# Editing a nanobody against ribosomal protein uL29

The target is large ribosomal subunit protein uL29 from Bacteroidota.

Target sequence: MTIKETKEEIRGLDDAALATKIAEQQTALQRLKFSHAISQIENPSSIRDAKRMVARLKTEQTARQIAKSK

Starting nanobody, numbered sequentially along the chain: DVQLVESGGGLVQAGGSLRVSCAASGRTSSIYATGWFRQAPGKEREFVAAINLFLFKTYYADSVKGRFTISRDSAKNTVYLQMNSLKPEDTAVYYCAADLNVENLNPRREENYNYWGQGTQVTVSS

Here is the predicted structure of the unmutated complex.
């Protein structure tokens, strides 16, 4: 998926779904980090990609919070 | 548990287009990736395309790149495969599959998929 397509998917989540997605992504990221520490995972760049996805989700959440505090 | 149902298969002329769908039900929040595989008569099942819902990434077999597009409608828990510029060699039963393990990073390996649909027939006439 392109960066644009990813942002559109994230913006389609309501506030509750966005918060849930962030929690799920952080939990999955921790599992991936632990799996890598125990044994070499097939694609280590997936940890970097997962970190970037968490950041994108949080950026959208922050933008929504700023919009509400006007 | 997860149930997957494919639909949208049929007969189409070479050069035509067709969209197949994979509707998921059950514990759909546990699905980390959805893949499409196909099997032609007398051939082994082969990877076609996948979408990783955790990394937001798409993957394609070389034979379909530029012609096929995988997408998702999260509201409907449905994954689509848009097939354009169809060729007779695309004729096969198309299966969708769900991967529930975030640690399975190779979307091309059918062994990594936990649940499978029944398949939908796509026939491309010359």

All structures here are modeled, and every effect on binding is a prediction drawn from them, not a measurement.

## Leucine 55 to serine

Is changing leucine 55 to serine in CDR2 likely to strengthen binding?

Prediction: No, it probably weakens it. Serine replaces a greasy side chain with a small polar one, but neither design settles into a reliable pose, so contacts cannot explain the drop. The starting nanobody remains the incumbent.

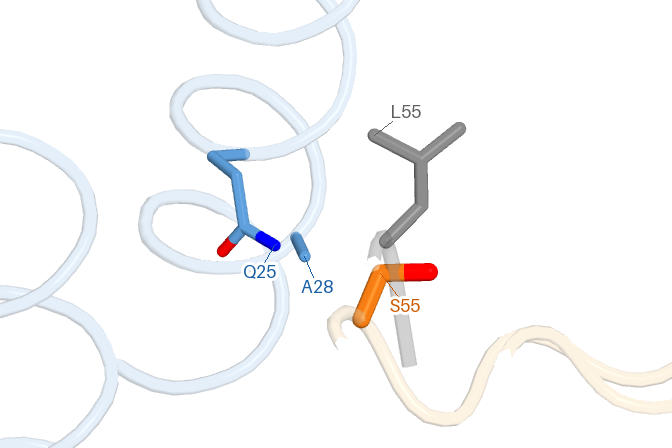
Leucine 55 (gray) to serine (orange), with the old binder laid onto the new pose and target Gln25 and Ala28 in blue. The close-ups each come from a single predicted structure, whose polar contacts are dashed; a bond that most other predictions lack is treated as absent in the text.

## Phenylalanine 54 to tyrosine

Would changing phenylalanine 54 to tyrosine in CDR2 hurt the interaction?

Prediction: Yes, it likely hurts it. The edit adds a hydroxyl to the ring. Placement on the target is uncertain both before and after, leaving the cause open, and Phe54 stays.

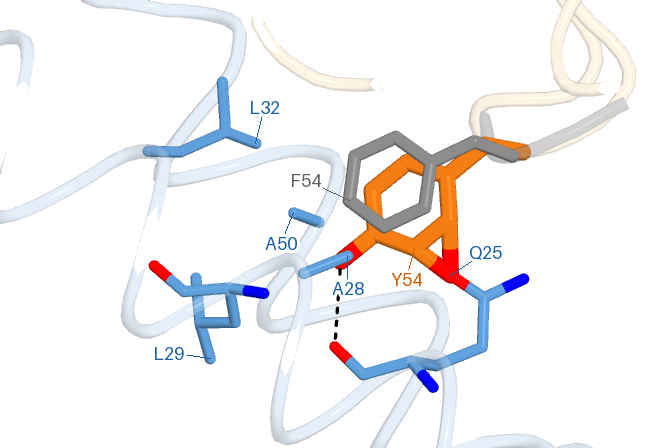
Phenylalanine 54 to tyrosine, with target Gln25, Ala28, Leu29, Leu32 and Ala50.

## Asparagine 52 to aspartate

Does changing asparagine 52 to aspartate in CDR2 reduce binding?

Prediction: No, it increases it. The model now finds a credible pose, although Asp52 only grazes target Met1. So faint a contact hardly explains the gain; perhaps the new negative charge suits this lysine- and arginine-rich target. This design becomes the incumbent.

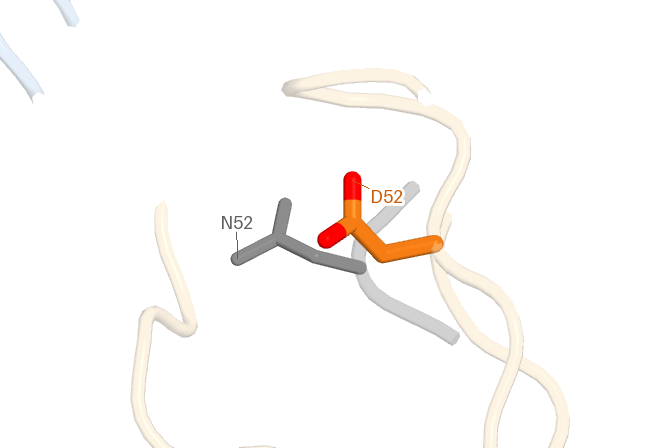
Asparagine 52 to aspartate, with no target residue close enough to draw.

## Tyrosine 32 to leucine

Is changing tyrosine 32 to leucine in CDR1 likely to strengthen binding?

Prediction: Yes, likely. Tyr32 hydrogen-bonds to target Glu24, whereas leucine makes no lasting contact. In CDR2, Phe56 loses a backbone hydrogen bond with target Met1, and Thr58 comes to rest against that methionine. The gain despite lost bonds suggests that a smaller side chain lets the loops seat better. Leu32 is carried forward.

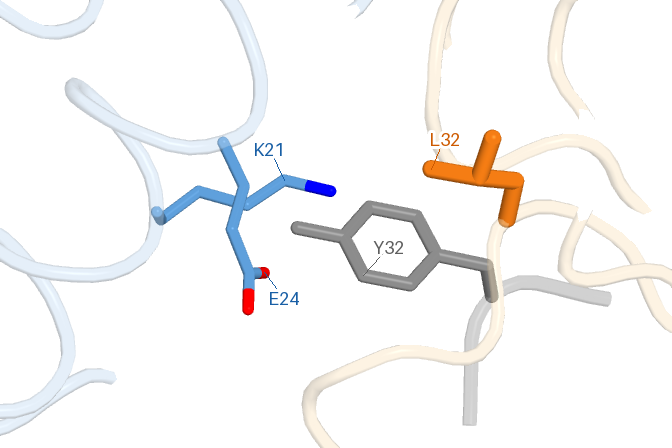
Tyrosine 32 to leucine, with target Lys21 and Glu24.

## Asparagine 106 to aspartate

Is changing asparagine 106 to aspartate in CDR3 likely to hurt the interaction?

Prediction: Yes, it likely does. Asn106 hydrogen-bonds to Glu42 in a target loop, while Asp106 has no stable partner. Aspartate lacks the amide that can donate such a bond, and its charge probably repels the glutamate. The incumbent keeps Asn106.

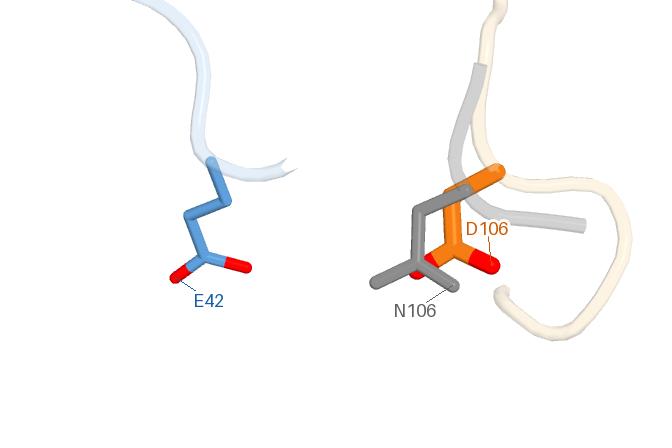
Asparagine 106 to aspartate, with target Glu42.

## Leucine 53 to tyrosine

Does changing leucine 53 to tyrosine in CDR2 reduce binding?

Prediction: Yes, it reduces it. Leu53 lies against target Met1 and Glu9. Tyrosine keeps only the backbone hydrogen bond to target Lys21, suggesting that its ring fits poorly here. Binder Arg72 and Glu103 also stop packing against target Glu9 and Arg31, respectively. A new salt bridge from binder Arg109 to target Glu42 does not compensate, and the edit is dropped.

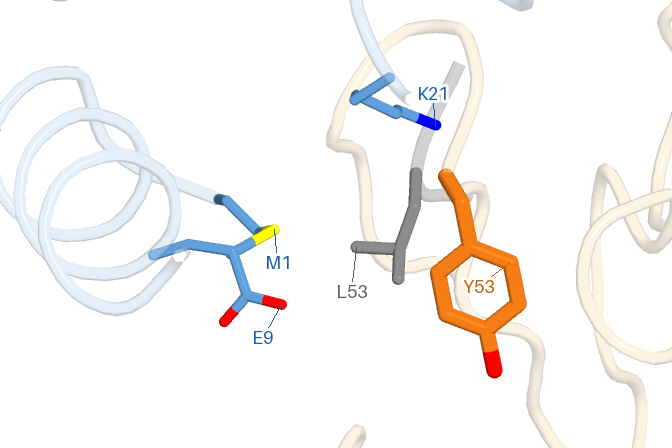
Leucine 53 to tyrosine, with target Met1, Glu9 and Lys21.

## Alanine 33 to valine, phenylalanine 56 to tyrosine, lysine 57 to arginine

Are alanine 33 to valine in CDR1, plus phenylalanine 56 to tyrosine and lysine 57 to arginine in CDR2, likely to strengthen binding?

Prediction: Yes, likely. Tyr56 covers the same target patch as phenylalanine: Met1, Thr6, Glu9, Ile10 and Met53. Arg57 preserves lysine's salt bridge to target Asp49, and position 33 has no steady contact either way. Binder Phe54 now reaches target Leu29, while Thr58 leaves target Met1. No single edit can take the credit, and all three enter the incumbent.

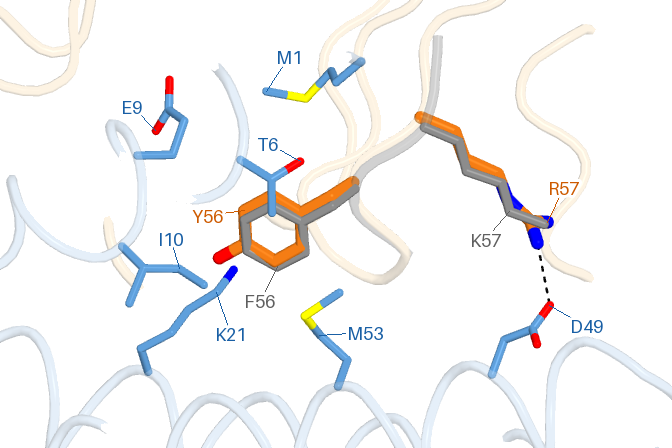
Phenylalanine 56 to tyrosine and lysine 57 to arginine, with target Met1, Thr6, Glu9, Ile10, Lys21, Asp49 and Met53.

## Leucine 53 to asparagine

Would changing leucine 53 to asparagine hurt the interaction?

Prediction: Yes, it likely hurts it. As with tyrosine, the backbone bond to target Lys21 survives while the packing against target Met1 and Glu9 disappears. Asparagine is close to leucine in size but polar, so this spot seems to want both moderate size and a nonpolar surface. Leu53 stays.

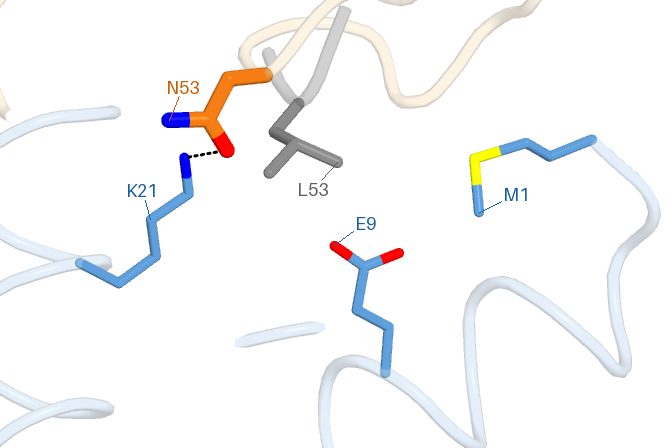
Leucine 53 to asparagine, with target Met1, Glu9 and Lys21.

## Tyrosine 56 to aspartate

Does changing tyrosine 56 to aspartate reduce binding?

Prediction: Yes, it reduces it sharply. The ring spans target Met1, Thr6, Glu9, Ile10 and Met53, and without it the nanobody has no dependable pose. Aspartate is probably too short and polar to cover this partly greasy patch, and it would bring negative charge near Glu9. The incumbent stands.

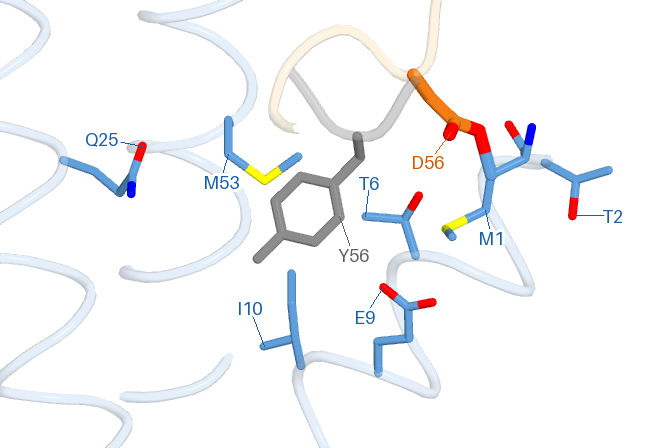
Tyrosine 56 to aspartate, with target Met1, Thr2, Thr6, Glu9, Ile10, Gln25 and Met53.

## Phenylalanine 54 to tryptophan

Is changing phenylalanine 54 to tryptophan likely to strengthen binding?

Prediction: No, it probably weakens it greatly. Phe54 nestles among the target's helical residues Gln25, Ala28, Leu29, Leu32 and Ala50. Tryptophan retains the backbone hydrogen bond to Gln25 and most of the packing, but loses both leucines. Since tyrosine also fares worse, the site appears to favor a compact ring without polar groups. Phe54 is retained.

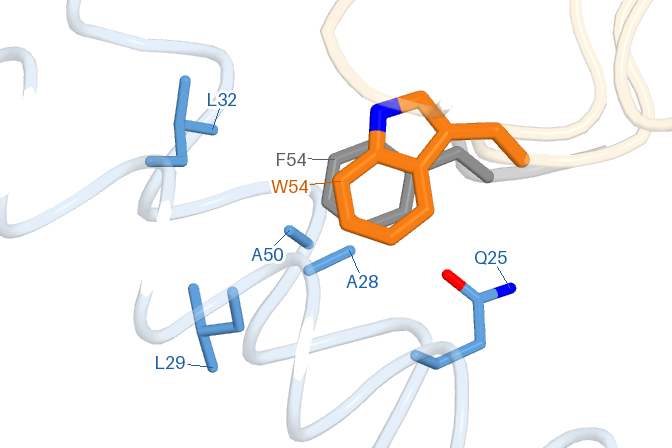
Phenylalanine 54 to tryptophan, with target Gln25, Ala28, Leu29, Leu32 and Ala50.

## Aspartate 99 to asparagine

Is changing aspartate 99 to asparagine in CDR3 likely to hurt the interaction?

Prediction: No, it should actually help. Neither side chain holds a contact with the target, so the effect is presumably indirect, perhaps through loop shape. Binder Thr58 returns to target Met1, and framework Ser74 gains a hydrogen bond to the backbone of target Gly12. This is the new incumbent.

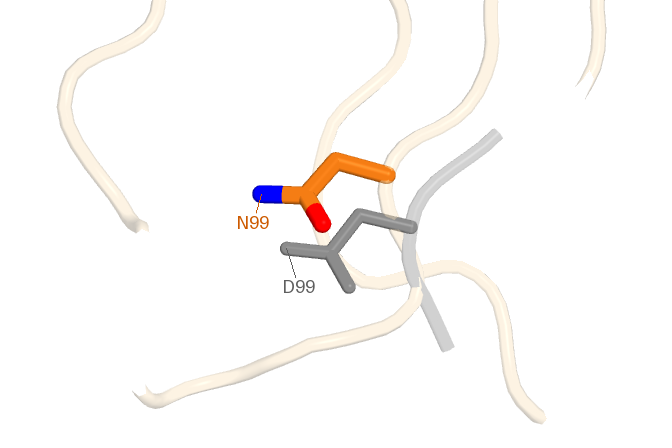
Aspartate 99 to asparagine, with no target residue near enough to show.

## Leucine 55 to phenylalanine

Does changing leucine 55 to phenylalanine reduce binding?

Prediction: Yes, by a wide margin. Both side chains sit against target Ser46, Asp49 and Ala50, but the interface frays elsewhere. Binder Phe54 loses target Leu29, Val102 loses target Leu32, and Ser74 loses its bond to target Gly12. The bulkier ring may prop the nanobody away from the helices. Leu55 stays.

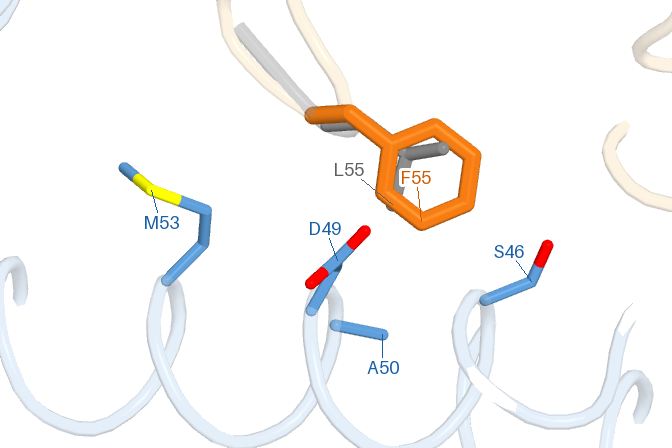
Leucine 55 to phenylalanine, with target Ser46, Asp49, Ala50 and Met53.

## Leucine 32 to tyrosine

Is changing the binder's leucine 32 back to tyrosine likely to strengthen binding?

Prediction: No, it probably weakens it. Tyrosine presses against target Ala28, which leucine only brushes, and binder Thr58 gains a hydrogen bond to the backbone of target Met1. However, binder Phe54, Ser74 and Val102 lose target Leu29, Gly12 and Arg31, respectively. Extra bulk here seems to cost better contacts elsewhere, so the incumbent keeps leucine.

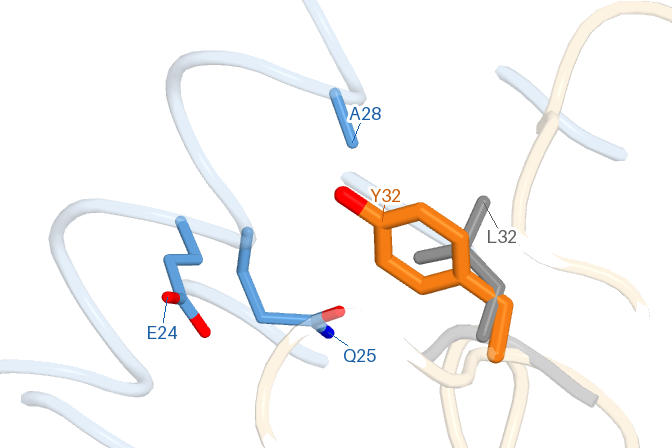
Leucine 32 to tyrosine, with target Glu24, Gln25 and Ala28.

## Leucine 32 to phenylalanine, leucine 53 to phenylalanine, leucine 55 to glycine

Would leucine 32 to phenylalanine, leucine 53 to phenylalanine and leucine 55 to glycine together hurt the interaction?

Prediction: Yes, they likely hurt it badly. No reliable pose remains. Rings arrive at two positions where tyrosine fares worse than leucine, and glycine removes the side chain resting on target Ser46, Asp49 and Ala50. Any of these could contribute, and none is kept.

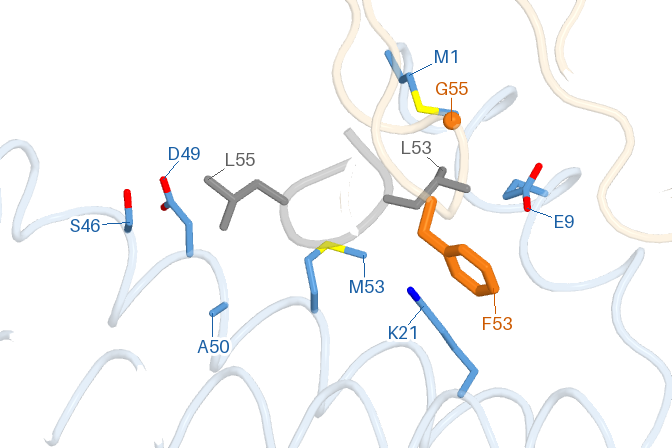
Leucine 53 to phenylalanine and leucine 55 to glycine, laid onto the incumbent's pose, with target Met1, Glu9, Lys21, Ser46, Asp49, Ala50 and Met53.

## Leucine 55 to methionine, tyrosine 56 to proline, leucine 100 to phenylalanine

Do leucine 55 to methionine, tyrosine 56 to proline and, in CDR3, leucine 100 to phenylalanine reduce binding?

Prediction: Yes, they reduce it severely. The model can no longer place the nanobody with confidence. Proline is a plausible culprit, since it removes the broadly packed ring and constrains the backbone. Yet methionine alters another contact residue, and Leu100 skims target Arg31, so the effects cannot be separated. The incumbent is unchanged.

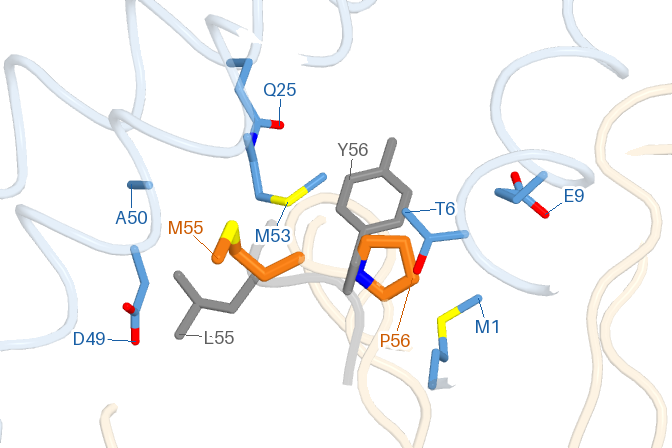
Tyrosine 56 to proline and leucine 55 to methionine, laid onto the incumbent's pose, with target Met1, Thr6, Glu9, Gln25, Asp49, Ala50 and Met53.

## Isoleucine 51 to phenylalanine, leucine 53 to histidine, valine 102 to tryptophan

Are isoleucine 51 to phenylalanine and leucine 53 to histidine in CDR2, plus valine 102 to tryptophan in CDR3, likely to strengthen binding?

Prediction: No, they probably weaken it greatly. In the incumbent, Ile51 meets target Met1, Leu53 meets target Glu9, and Val102 fits against target Ala28, Arg31 and Leu32. With rings at all three positions, the pose becomes uncertain. Crowding is a reasonable guess, though no edit is tested alone, and the set is discarded.

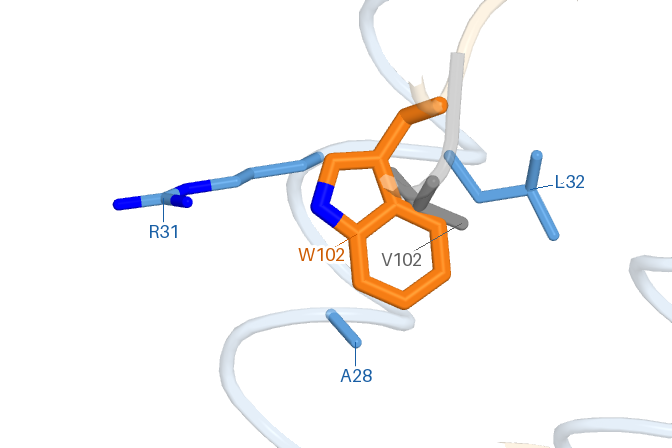
Valine 102 to tryptophan, with target Ala28, Arg31 and Leu32.

## What this target wants

The best design carries Leu32, Val33, Asp52, Tyr56, Arg57 and Asn99. It is predicted to bind far better than the starting nanobody, with moderate confidence in its interface.

Final sequence: DVQLVESGGGLVQAGGSLRVSCAASGRTSSILVTGWFRQAPGKEREFVAAIDLFLYRTYYADSVKGRFTISRDSAKNTVYLQMNSLKPEDTAVYYCAANLNVENLNPRREENYNYWGQGTQVTVSS

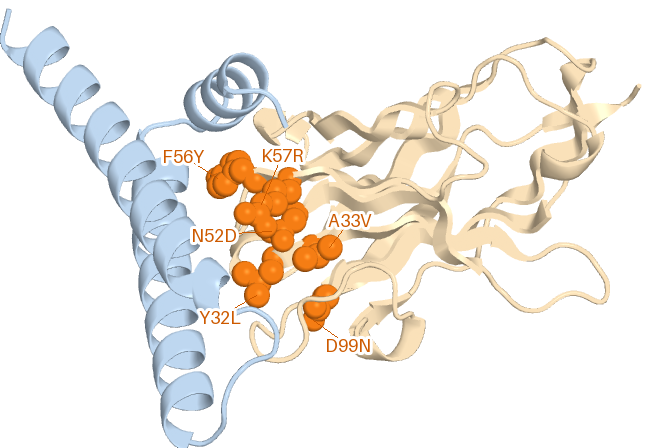
The final complex, with the target pale blue, the binder pale orange and side chains that differ from the start as orange spheres.

The predictions favor an interface carried by CDR2. That means leucine at 53 beside target Glu9, phenylalanine at 54 reaching target Leu29 and Leu32, and leucine at 55 over target Ser46, Asp49 and Ala50. An aromatic ring at 56 covers the target patch around Ile10 and Met53, and a positive side chain at 57 pairs with target Asp49.

Around this core, binder Ile51 and Thr58 touch target Met1, and Val102 rests on the target helix at Ala28, Arg31 and Leu32. Binder Arg72 and Arg109 form salt bridges with target Glu9 and Glu42, while Ser74 bonds to the backbone of target Gly12. The models also prefer Leu32, Asp52 and Asn99 in the binder, despite little direct contact.

They disfavor aspartate at binder positions 56 and 106, near target glutamates, small polar replacements at 53 and 55, and bulkier side chains at 32, 53, 54 and 55.